Fitting a minibinder to a sugar acetyltransferase

The surface our binder covers has a helical face carrying tryptophan, histidine and threonine, a set of strands where glutamates lie among hydrophobic residues, and a loop rich in methionine. It belongs to UDP-4-amino-4,6-dideoxy-N-acetyl-beta-L-altrosamine N-acetyltransferase from Bacillaceae. Every structure and binding outcome here comes from a computer prediction, not a measurement.

The target sequence is: MSIFNRVMLKDMTEADLPLVLSWRNKDHVRNMMYNNDIITIEQHVKWFETIQKSPTSLAKVFYVDERPYGVVNIHQIDHNNYTCEWGIYIGEENTPAGLGTVMGYLAIQYIFYELRLKKIHAEVLAFNQQSYYYHKKMGFEQKDVLKKHIRPDGTFIDTIVFSLTITQWEQQREAIQTKIEQKFKENHLQ

The starting minibinder, 63 residues long, is: MTKEEIVARLEEYREIFPGNAALEEMRKRVEEHAEQESTPEENEEMARAVDRAFWRQQGPPQQ

Backbone model:
């Protein structure tokens, strides 16, 4: 049974919010965000209600074998220019290597073929080497550096802007799919 | 989206994250925008900037 029969993206609902908040406030997630404060449940609920009403935002939860593992956020959806921005993370700790790649593959397939967009932008904090490497591996191209964003703690951070077009994705997606299938065959998730 | 609607939306965001420096800076930009004549396209650009400042408060998370 292919790993792709065991994974899915489901719409985020209010029932997901306690779990998603617990992930968001873990150091490995929180410290990689523009806003690195601890988020309260009240703020989290209001944020979710706001994005849920927006026609330019979507939030999904990534499942493996019916268990939730991560978040896919898609925002700034622009149907005139066929672009969006994304942000994704695995919230669970100590997960099998490569789950982030599976989640990203599903999200990119959804964005290009179900939402029918043509370009994905991503913002990566300049010090976040793991995310930088991840985006390069998924076929994104670095396009810009945004200087001196201010965080709530008063420090400044630089941001790397990546993009991925549907044309670039179509050149690489089969190789990425094959690597996923080989990786999870070896990891014995079945 | 009208200038009044942009202001109202930003004020909702500022209530969720009170005292936030990025949203306070956005407030200044929206006030300057409201004082000037603007096209519908310029209003939409401001609205998207306001939404991006809000999005950055809790997403997109960095992988």
């Amino acid at each position: 049974m292919s790993i792709f029969n065991r994974v899915m993206l489901k719409d985020m609902t209010e029932a997901d919010l306690p779990l998603v908040l617990s992930w968001r406030n873990k150091d490995h997630v929180r410290n990689m965000m523009y806003n690195n404060d601890i988020i309260t449940i009240e703020q989290h609920v209001k944020w979710f209600e706001t994005i849920q009403k927006s026609p330019t935002s979507l939030a999904k939860v990534f499942y493996v074998d019916e268990r939730p593992y991560g978040v896919v956020n898609i925002h700034q959806i622009d149907h005139n220019n066929y672009t969006c921005e994304w942000g994704i993370y695995i919230g669970e700790e100590n997960t099998p290597a490569g789950l982030g790649t599976v989640m990203g593959y599903l999200a990119i397939q959804y964005i290009f073929y179900e939402l029918r967009l043509k370009k994905i932008h991503a913002e990566v904090l300049a010090f976040n080497q793991q995310s930088y490497y991840y985006h390069k591996k998924m076929g994104f191209e670095q396009k810009d550096v945004l200087k001196k964003h201010i965080r709530p703690d008063g420090t400044f951070i630089d941001t790397i802007v990546f993009s991925l077009t549907i044309t670039q994705w179509e050149q690489q997606r089969e190789a990425i799919q094959t690597k996923i299938e080989q990786k999870f065959k070896e990891n014995h998730l079945q | 989206m009208t200038k009044e609607e942009i202001v109202a939306r930003l004020e909702e965001y500022r209530e969720i994250f009170p005292g936030n420096a990025a949203l306070e800076e956005m407030r200044k930009r929206v006030e300057e925008h409201a004082e000037q004549e603007s096209t519908p396209e310029e209003n939409e650009e401001m609205a998207r900037a306001v939404d991006r400042a809000f999005w950055r408060q809790q997403g997109p998370p960095q992988q």

The binder has three helices and a short tail, and the third helix and tail make most of the contact. Substitutions are always in the binder, and the partners they touch are always in the target. Each variant is built on the current lead and compared with it.

We begin with Phe17→Tyr/Pro60→Gly. Phe17, in the loop after the first helix, rests against target Gln43, and Pro60, in the tail, lies on target Gly87. The variant comes out ahead in the prediction and becomes the current lead. Tyr17 keeps its partner, Gly60 only grazes target Met33, and binder Asn20 and Ala21 now reach target Pro152. A more flexible tail may let the binder settle differently, though either substitution could be responsible.

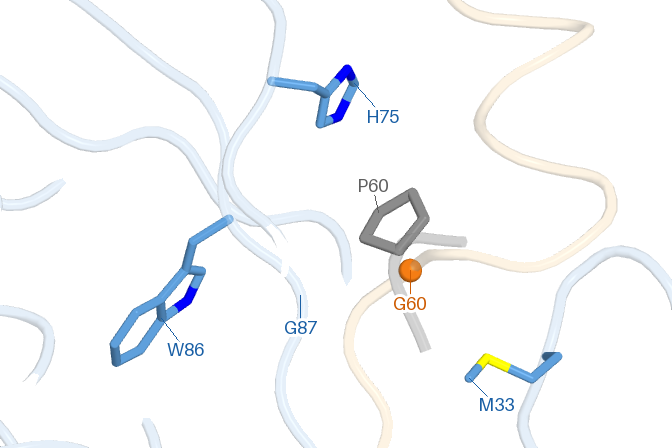
Pro60→Gly near target Met33 and Gly87, with the old side chain in gray, the new residue in orange and target residues in blue. The close-ups each come from a single predicted structure, whose polar contacts are dashed; some don't hold up in repeat predictions, and the text doesn't count them.

In Tyr13→Arg/Phe54→Tyr, two aromatic residues change. Tyr13, on the first helix, touches target Thr50, while Phe54, on the third, covers Trp47 and Thr50. The pair is expected to hurt. Arg13 hardly reaches Thr50, Tyr54 keeps the packing, and the backbone hydrogen bonds from binder positions 54 and 55 to Trp47 disappear. This patch may prefer the less polar originals.

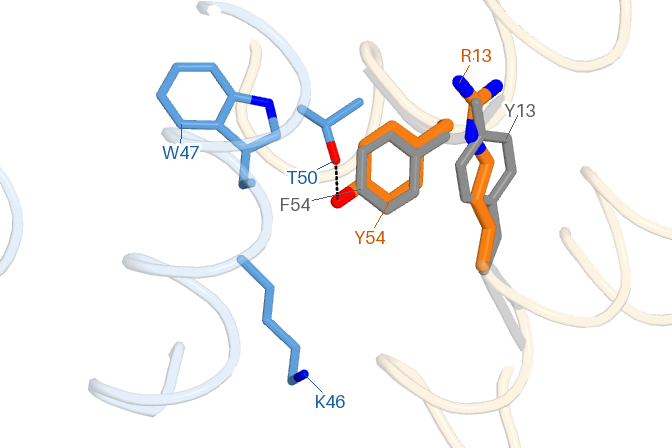
Tyr13→Arg/Phe54→Tyr beside target Lys46, Trp47 and Thr50.

Arg52→Tyr/Trp55→Leu/Gln57→Asp lies entirely in the third helix. Arg52 forms a salt bridge with target Glu85 and a hydrogen bond with Gln76, Trp55 lies against Asn73 and His75, and Gln57 hydrogen-bonds to Asn35. This variant comes out behind in the prediction. Tyr52 trades the salt bridge for a hydrogen bond, Leu55 leans toward target Trp47, Thr50 and Ile51, and Asp57 touches Asn35 without bonding to it. The new packing apparently does not repay the lost polar interactions.

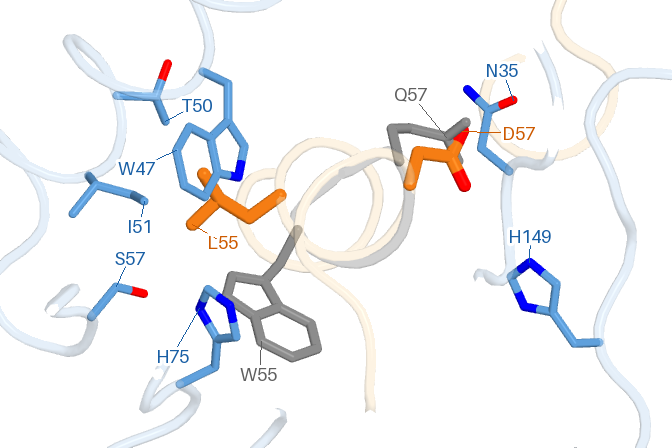
Trp55→Leu/Gln57→Asp among target Asn35, Trp47, Ile51 and His75.

Next is Ile16→Ala/Gln57→Phe. Ile16, on the first helix, sits against target Gln43 and Lys46, and Gln57 has its bond to Asn35 plus backbone hydrogen bonds to Arg24 and Asn35. The combination is predicted to be severely damaging. The binder can no longer be placed reliably, so there are no new contacts to read. Shrinking one contact while replacing a hydrogen-bonding amide with a bulky ring may be too much at once.

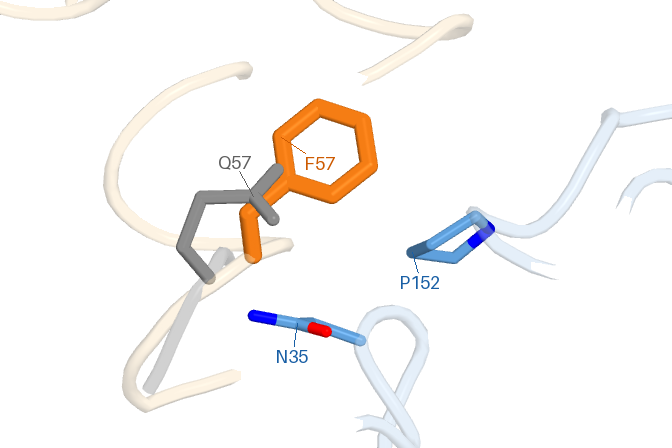
Gln57→Phe with target Asn35 and Pro152.

Gln58→Glu changes the end of the third helix. The glutamine nestles among target Ile39, His44 and Trp47, hydrogen-bonding to His44 and the backbone of Gln43, while its own backbone bonds to Arg24. This substitution is predicted to be advantageous, and we carry it forward. Glutamate keeps all of those contacts except the one to Gln43. Elsewhere, binder Arg52 gives up its bond to target Gln76 and gains a salt bridge with Glu123. Since the shape scarcely changes, the likely benefit is a negative charge near Arg24 and His44.

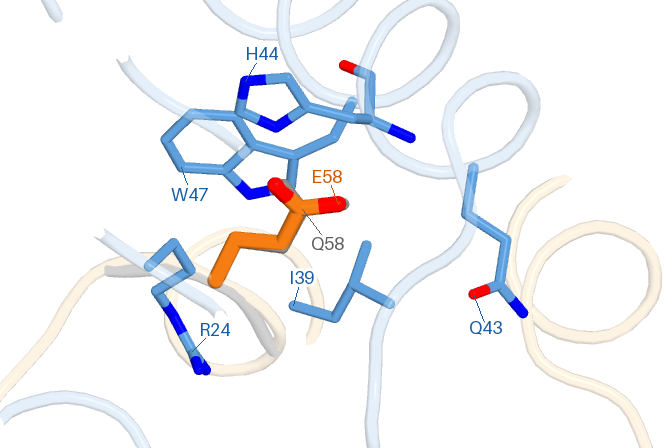
Gln58→Glu surrounded by target Arg24, Ile39, His44 and Trp47.

Gln62→Ala trims a tail residue that lies against target Met32 and Met33. It is predicted to be tolerated, with no real gain, so the current lead stays. Ala62 makes backbone hydrogen bonds to target Glu123 and Ser131, which may offset the lost packing.

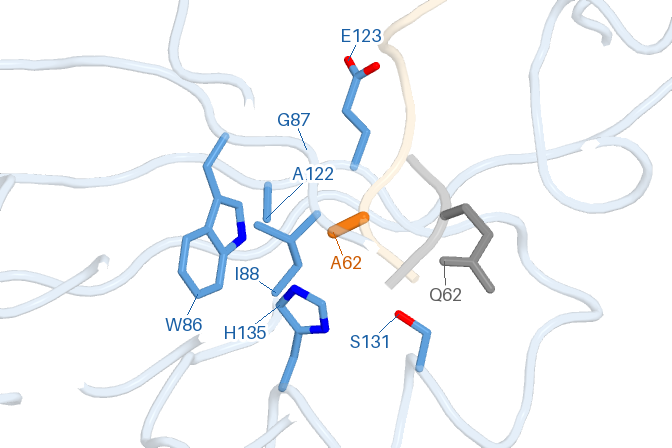
Gln62→Ala near target Ile88, Glu123 and Ser131.

That substitution returns in Glu25→Asp/Gln62→Ala/Gln63→Ile. Glu25, on the second helix, touches target Ile150, Gln62 meets the two methionines, and the terminal Gln63 lies against Ile88, Ser131 and Tyr134. Together they come out ahead in the prediction, and all three enter the current lead. Asp25 still touches Ile150. Ala62 fits against target Val29, Met32 and Met33, with backbone bonds to Ile88 and Asn128, and Ile63 settles among Ile88, Tyr89, Gly100 and Tyr134. Alanine alone makes no difference, so a hydrophobic side chain in this largely nonpolar pocket is a plausible explanation, although Ile63 is not tested by itself.

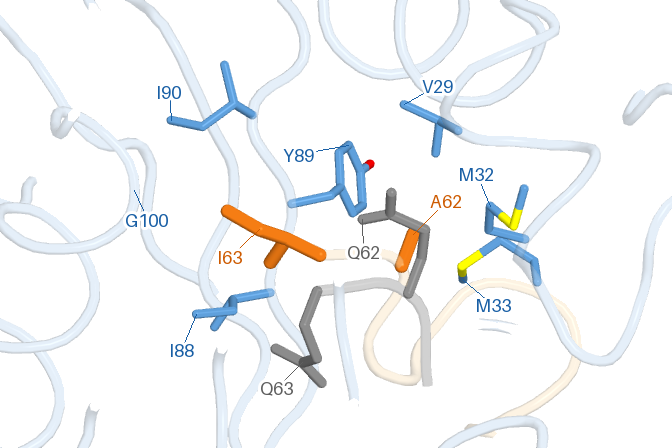
Gln62→Ala/Gln63→Ile with target Val29, Met32, Met33, Ile88 and Tyr89.

Now consider Arg48→Asn, at a third-helix position whose backbone hydrogen-bonds to target Gln76. The prediction puts it behind. Asn48 only brushes Gln76, and far away in the tail, Ala62 loses target Val29 and Asn128. Asparagine could in principle make the same backbone bond, so the effect may be indirect, through the seating of the helix.

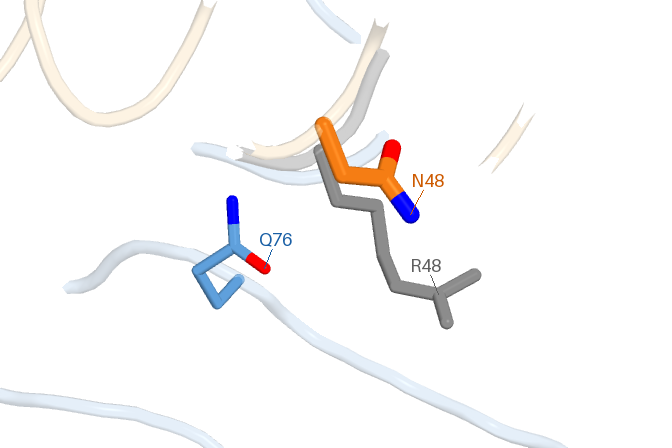
Arg48→Asn next to target Gln76.

In Ser38→Ala/Glu45→Ala/Trp55→Asp, the loop serine and helical glutamate have no lasting contact with the target, whereas Trp55 now spreads across Asn73, His75, Glu85, Trp86 and Gly87. This set is predicted to be damaging. The alanines stay clear of the interface, and Asp55 keeps only His75 while adding a hydrogen bond to target Ser57. The probable cost is exchanging a broad ring for a small acid near target Glu85, though the alanines could affect the binder's fold.

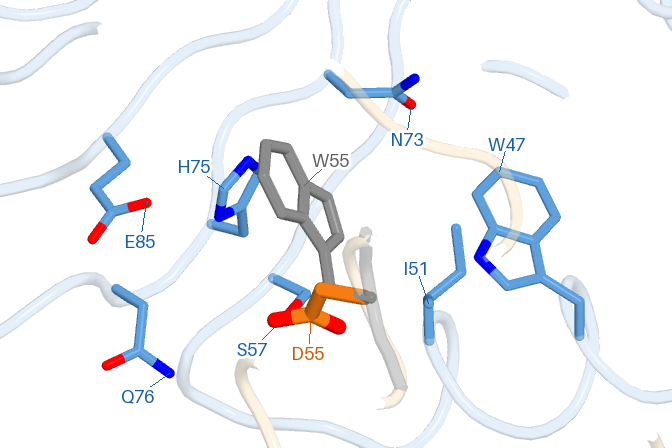
Trp55→Asp among target Ser57, Asn73, His75 and Glu85.

We turn to Asn20→Asp/Gln57→Glu/Glu58→Leu. Loop residue Asn20 touches target Pro152, Gln57 bonds to Asn35, and Glu58 bonds to His44. The variant falls far behind in the prediction. The whole binder shifts, taking Asp20 to target Asn35, Glu57 to Asn73, and Leu58 to Tyr34 and Glu123. This suggests that the polar contacts at the end of the third helix help hold the binder in position.

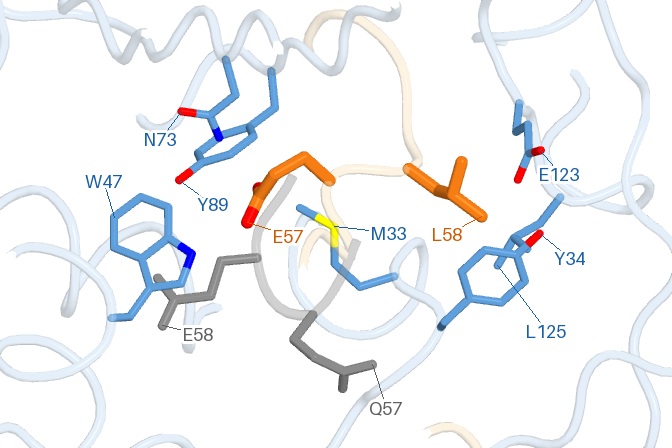
Gln57→Glu/Glu58→Leu, with the old binder laid onto the new pose, near target Tyr34, Asn73 and Glu123.

Glu58→His replaces only the acid sitting among target Ile39, His44 and Trp47. It is expected to hurt. Histidine keeps the same partners, even the hydrogen bond to His44, although binder Asn20 and Ala21 lose contacts with target Pro152. The local contacts do not explain the result, which points toward the missing negative charge.

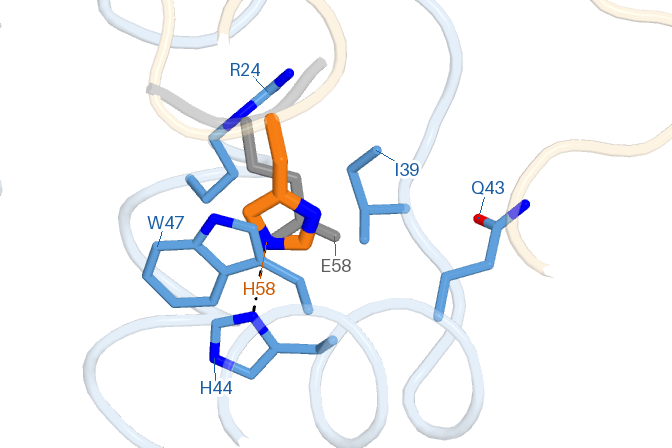
Glu58→His beside target Arg24, Ile39, His44 and Trp47.

Then comes Arg56→Gln/Glu58→Asp/Pro61→Glu. Arg56, on the third helix, touches target Tyr34 and forms a salt bridge with Glu123, Glu58 bonds to His44, and tail residue Pro61 lies on Gly87, Glu123, Val124 and His135. The prediction comes out about level, and the current lead is kept. Gln56 loses its salt bridge, but Asp58 forms one with target Arg24, and Glu61 hydrogen-bonds to Ser131 and the backbone of Ile88. Gains and losses may cancel, and position 58 is still an acid.

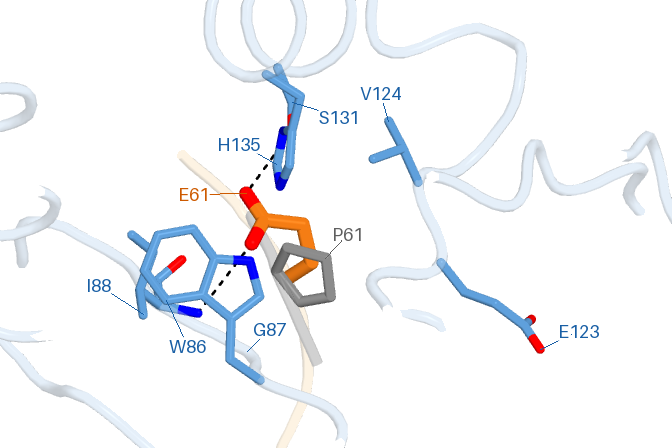
Pro61→Glu with target Ile88, Ser131 and His135.

Tyr17→His/Phe54→His alters the ring on target Gln43 and the ring on Trp47 and Thr50. The pair comes out behind in the prediction. His17 still meets Gln43, and His54 stays on Trp47 while hydrogen-bonding to Thr50. As with the earlier tyrosine, a more polar ring at position 54 may suit this patch less well, but both variants carry a second substitution.

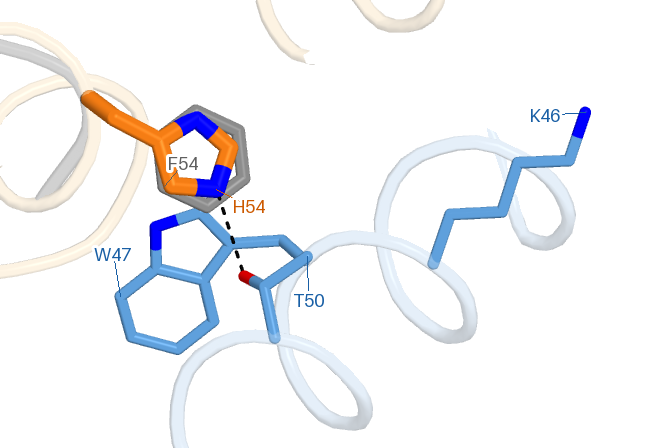
Phe54→His against target Lys46, Trp47 and Thr50.

Ala21→Arg lengthens a second-helix residue that touches target Ile150 and bonds backbone to backbone with Pro152. It is expected neither to help nor to hurt, and is not kept. Arginine preserves those contacts and adds packing against Pro152 and Gly154. Perhaps the cost of ordering a long side chain cancels the extra contact.

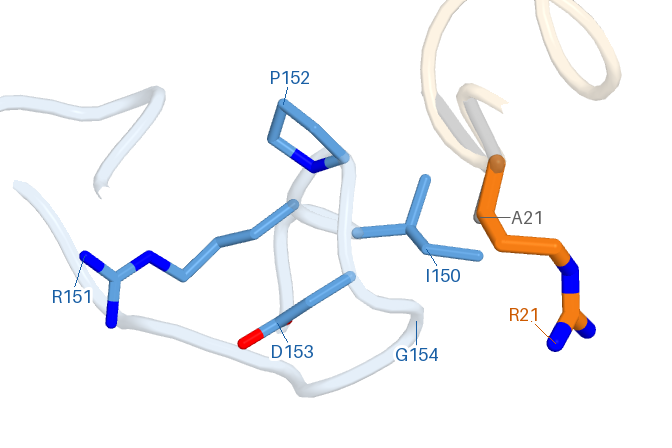
Ala21→Arg alongside target Ile150, Pro152 and Gly154.

With Glu58→Met/Ile63→Asp, we change the acid bonded to target His44 and the isoleucine lodged among Ile88, Tyr89, Gly100 and Tyr134. The predicted damage is large. Met58 fills its site but makes no hydrogen bond to His44. Asp63 retains the backbone bond to Ile88, yet of its packing partners only Tyr89 remains. Each site probably receives unsuitable chemistry, with a charge removed near target Arg24 and another placed in a nonpolar pocket.

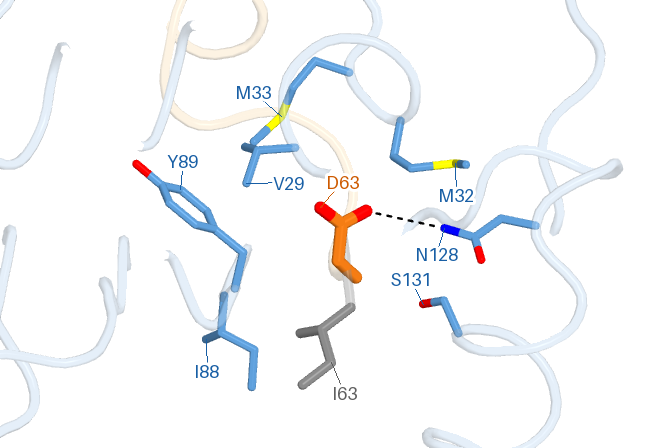
Ile63→Asp near target Ile88, Tyr89 and Ser131.

Asn20→Val/Glu58→Gln changes the loop residue on target Pro152 and restores the original amide beside Arg24 and His44. This is expected to hurt. Val20 has no stable partner, and binder Ala21 and Ala22 lose their hold on Pro152. Gln58 still bonds to His44 but loses the backbone bond to Arg24. That fits the earlier preference for glutamate, and the loosened loop may add to the cost.

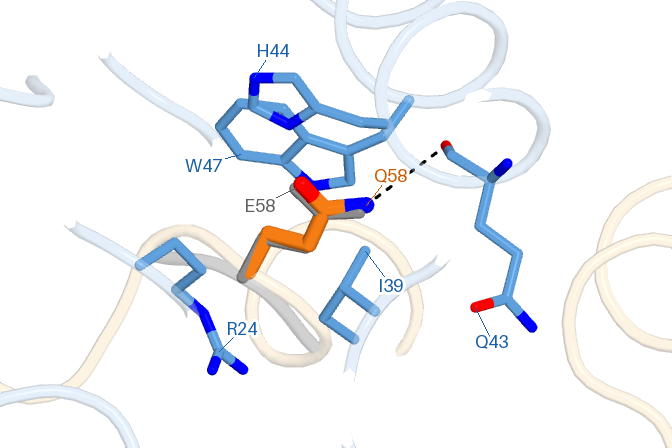
Glu58→Gln with target Arg24, Gln43, His44 and Trp47.

Arg48→Glu/Arg56→Gln/Glu58→Leu alters three charges on the third helix, at residues that engage target Gln76, Glu123 and His44 respectively. The prediction places it far behind. Glu48 scarcely meets Gln76, Gln56 lacks the salt bridge, and Leu58 keeps its packing without the bonds to Arg24 and His44. Gln56 is tolerated in an earlier combination, so suspicion falls more on the other two, though their effects cannot be separated.

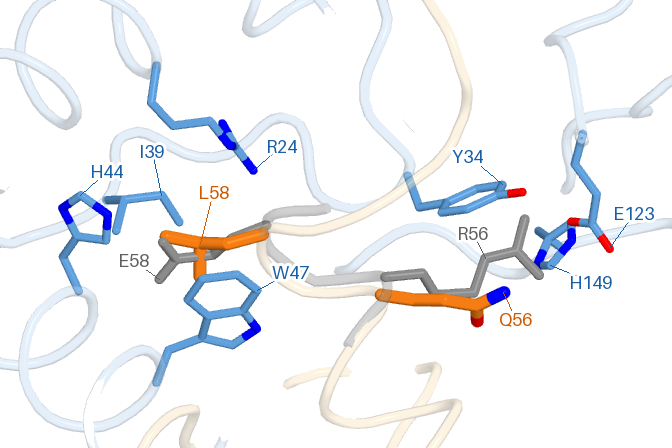
Arg56→Gln/Glu58→Leu among target Arg24, Tyr34, His44 and Glu123.

Glu58→Met, on its own, removes the carboxylate that bonds to target His44 between Ile39 and Trp47. It is predicted to be damaging. Methionine lies against all three and Arg24 as well, but the bond to His44 is gone, so packing seems a poor replacement for the acid. The loss is smaller than with Glu58→Met/Ile63→Asp, implying that Asp63 does harm of its own in that pair.

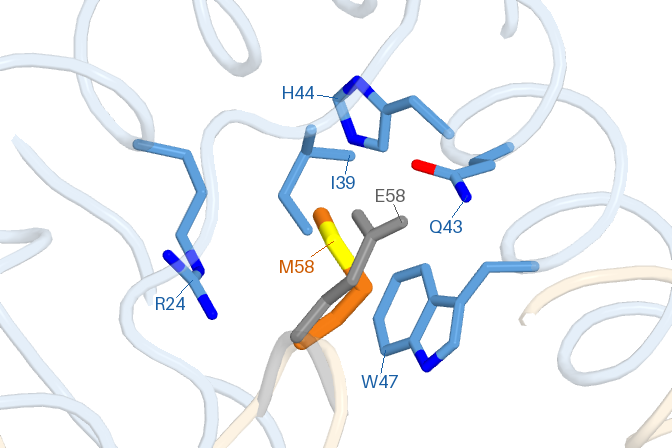
Glu58→Met amid target Arg24, Ile39, His44 and Trp47.

The best design overall therefore carries Phe17→Tyr/Glu25→Asp/Gln58→Glu/Pro60→Gly/Gln62→Ala/Gln63→Ile. It comes out far ahead of the starting design in the prediction, with a confidently modelled interface.

Its sequence is: MTKEEIVARLEEYREIYPGNAALEDMRKRVEEHAEQESTPEENEEMARAVDRAFWRQEGGPAI

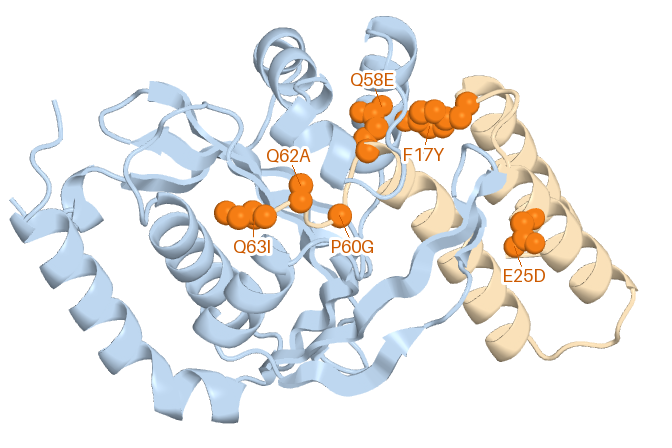
The whole final complex, with the target in pale blue, the binder in pale orange and side chains that differ from the start as orange spheres.

So what does this target want from a binder? The predictions favor an interface carried by the third helix and the tail. The clearest preference is for an acid at binder position 58, near target Arg24 and His44, where glutamate beats glutamine, histidine and methionine in direct comparisons. Arginine is likewise preferred to asparagine at 48. Evidence from combined substitutions supports phenylalanine at 54 against target Trp47, tryptophan at 55 across the strands, arginine at 52 facing target Glu85 and Glu123, and glutamine at 57 bonding to target Asn35.

In the tail, the favored arrangement has small residues at 60 and 62 and a hydrophobic one at 63, with the backbone bonded to target Ile88. Binder Tyr13, Ile16 and the stretch around Asn20 appear to lend support, while position 21 accepts either alanine or arginine. The predictions argue against removing the charge at 58, putting an acid at 55 or 63, making the ring at 54 more polar, and giving up well-placed polar interactions merely to gain packing.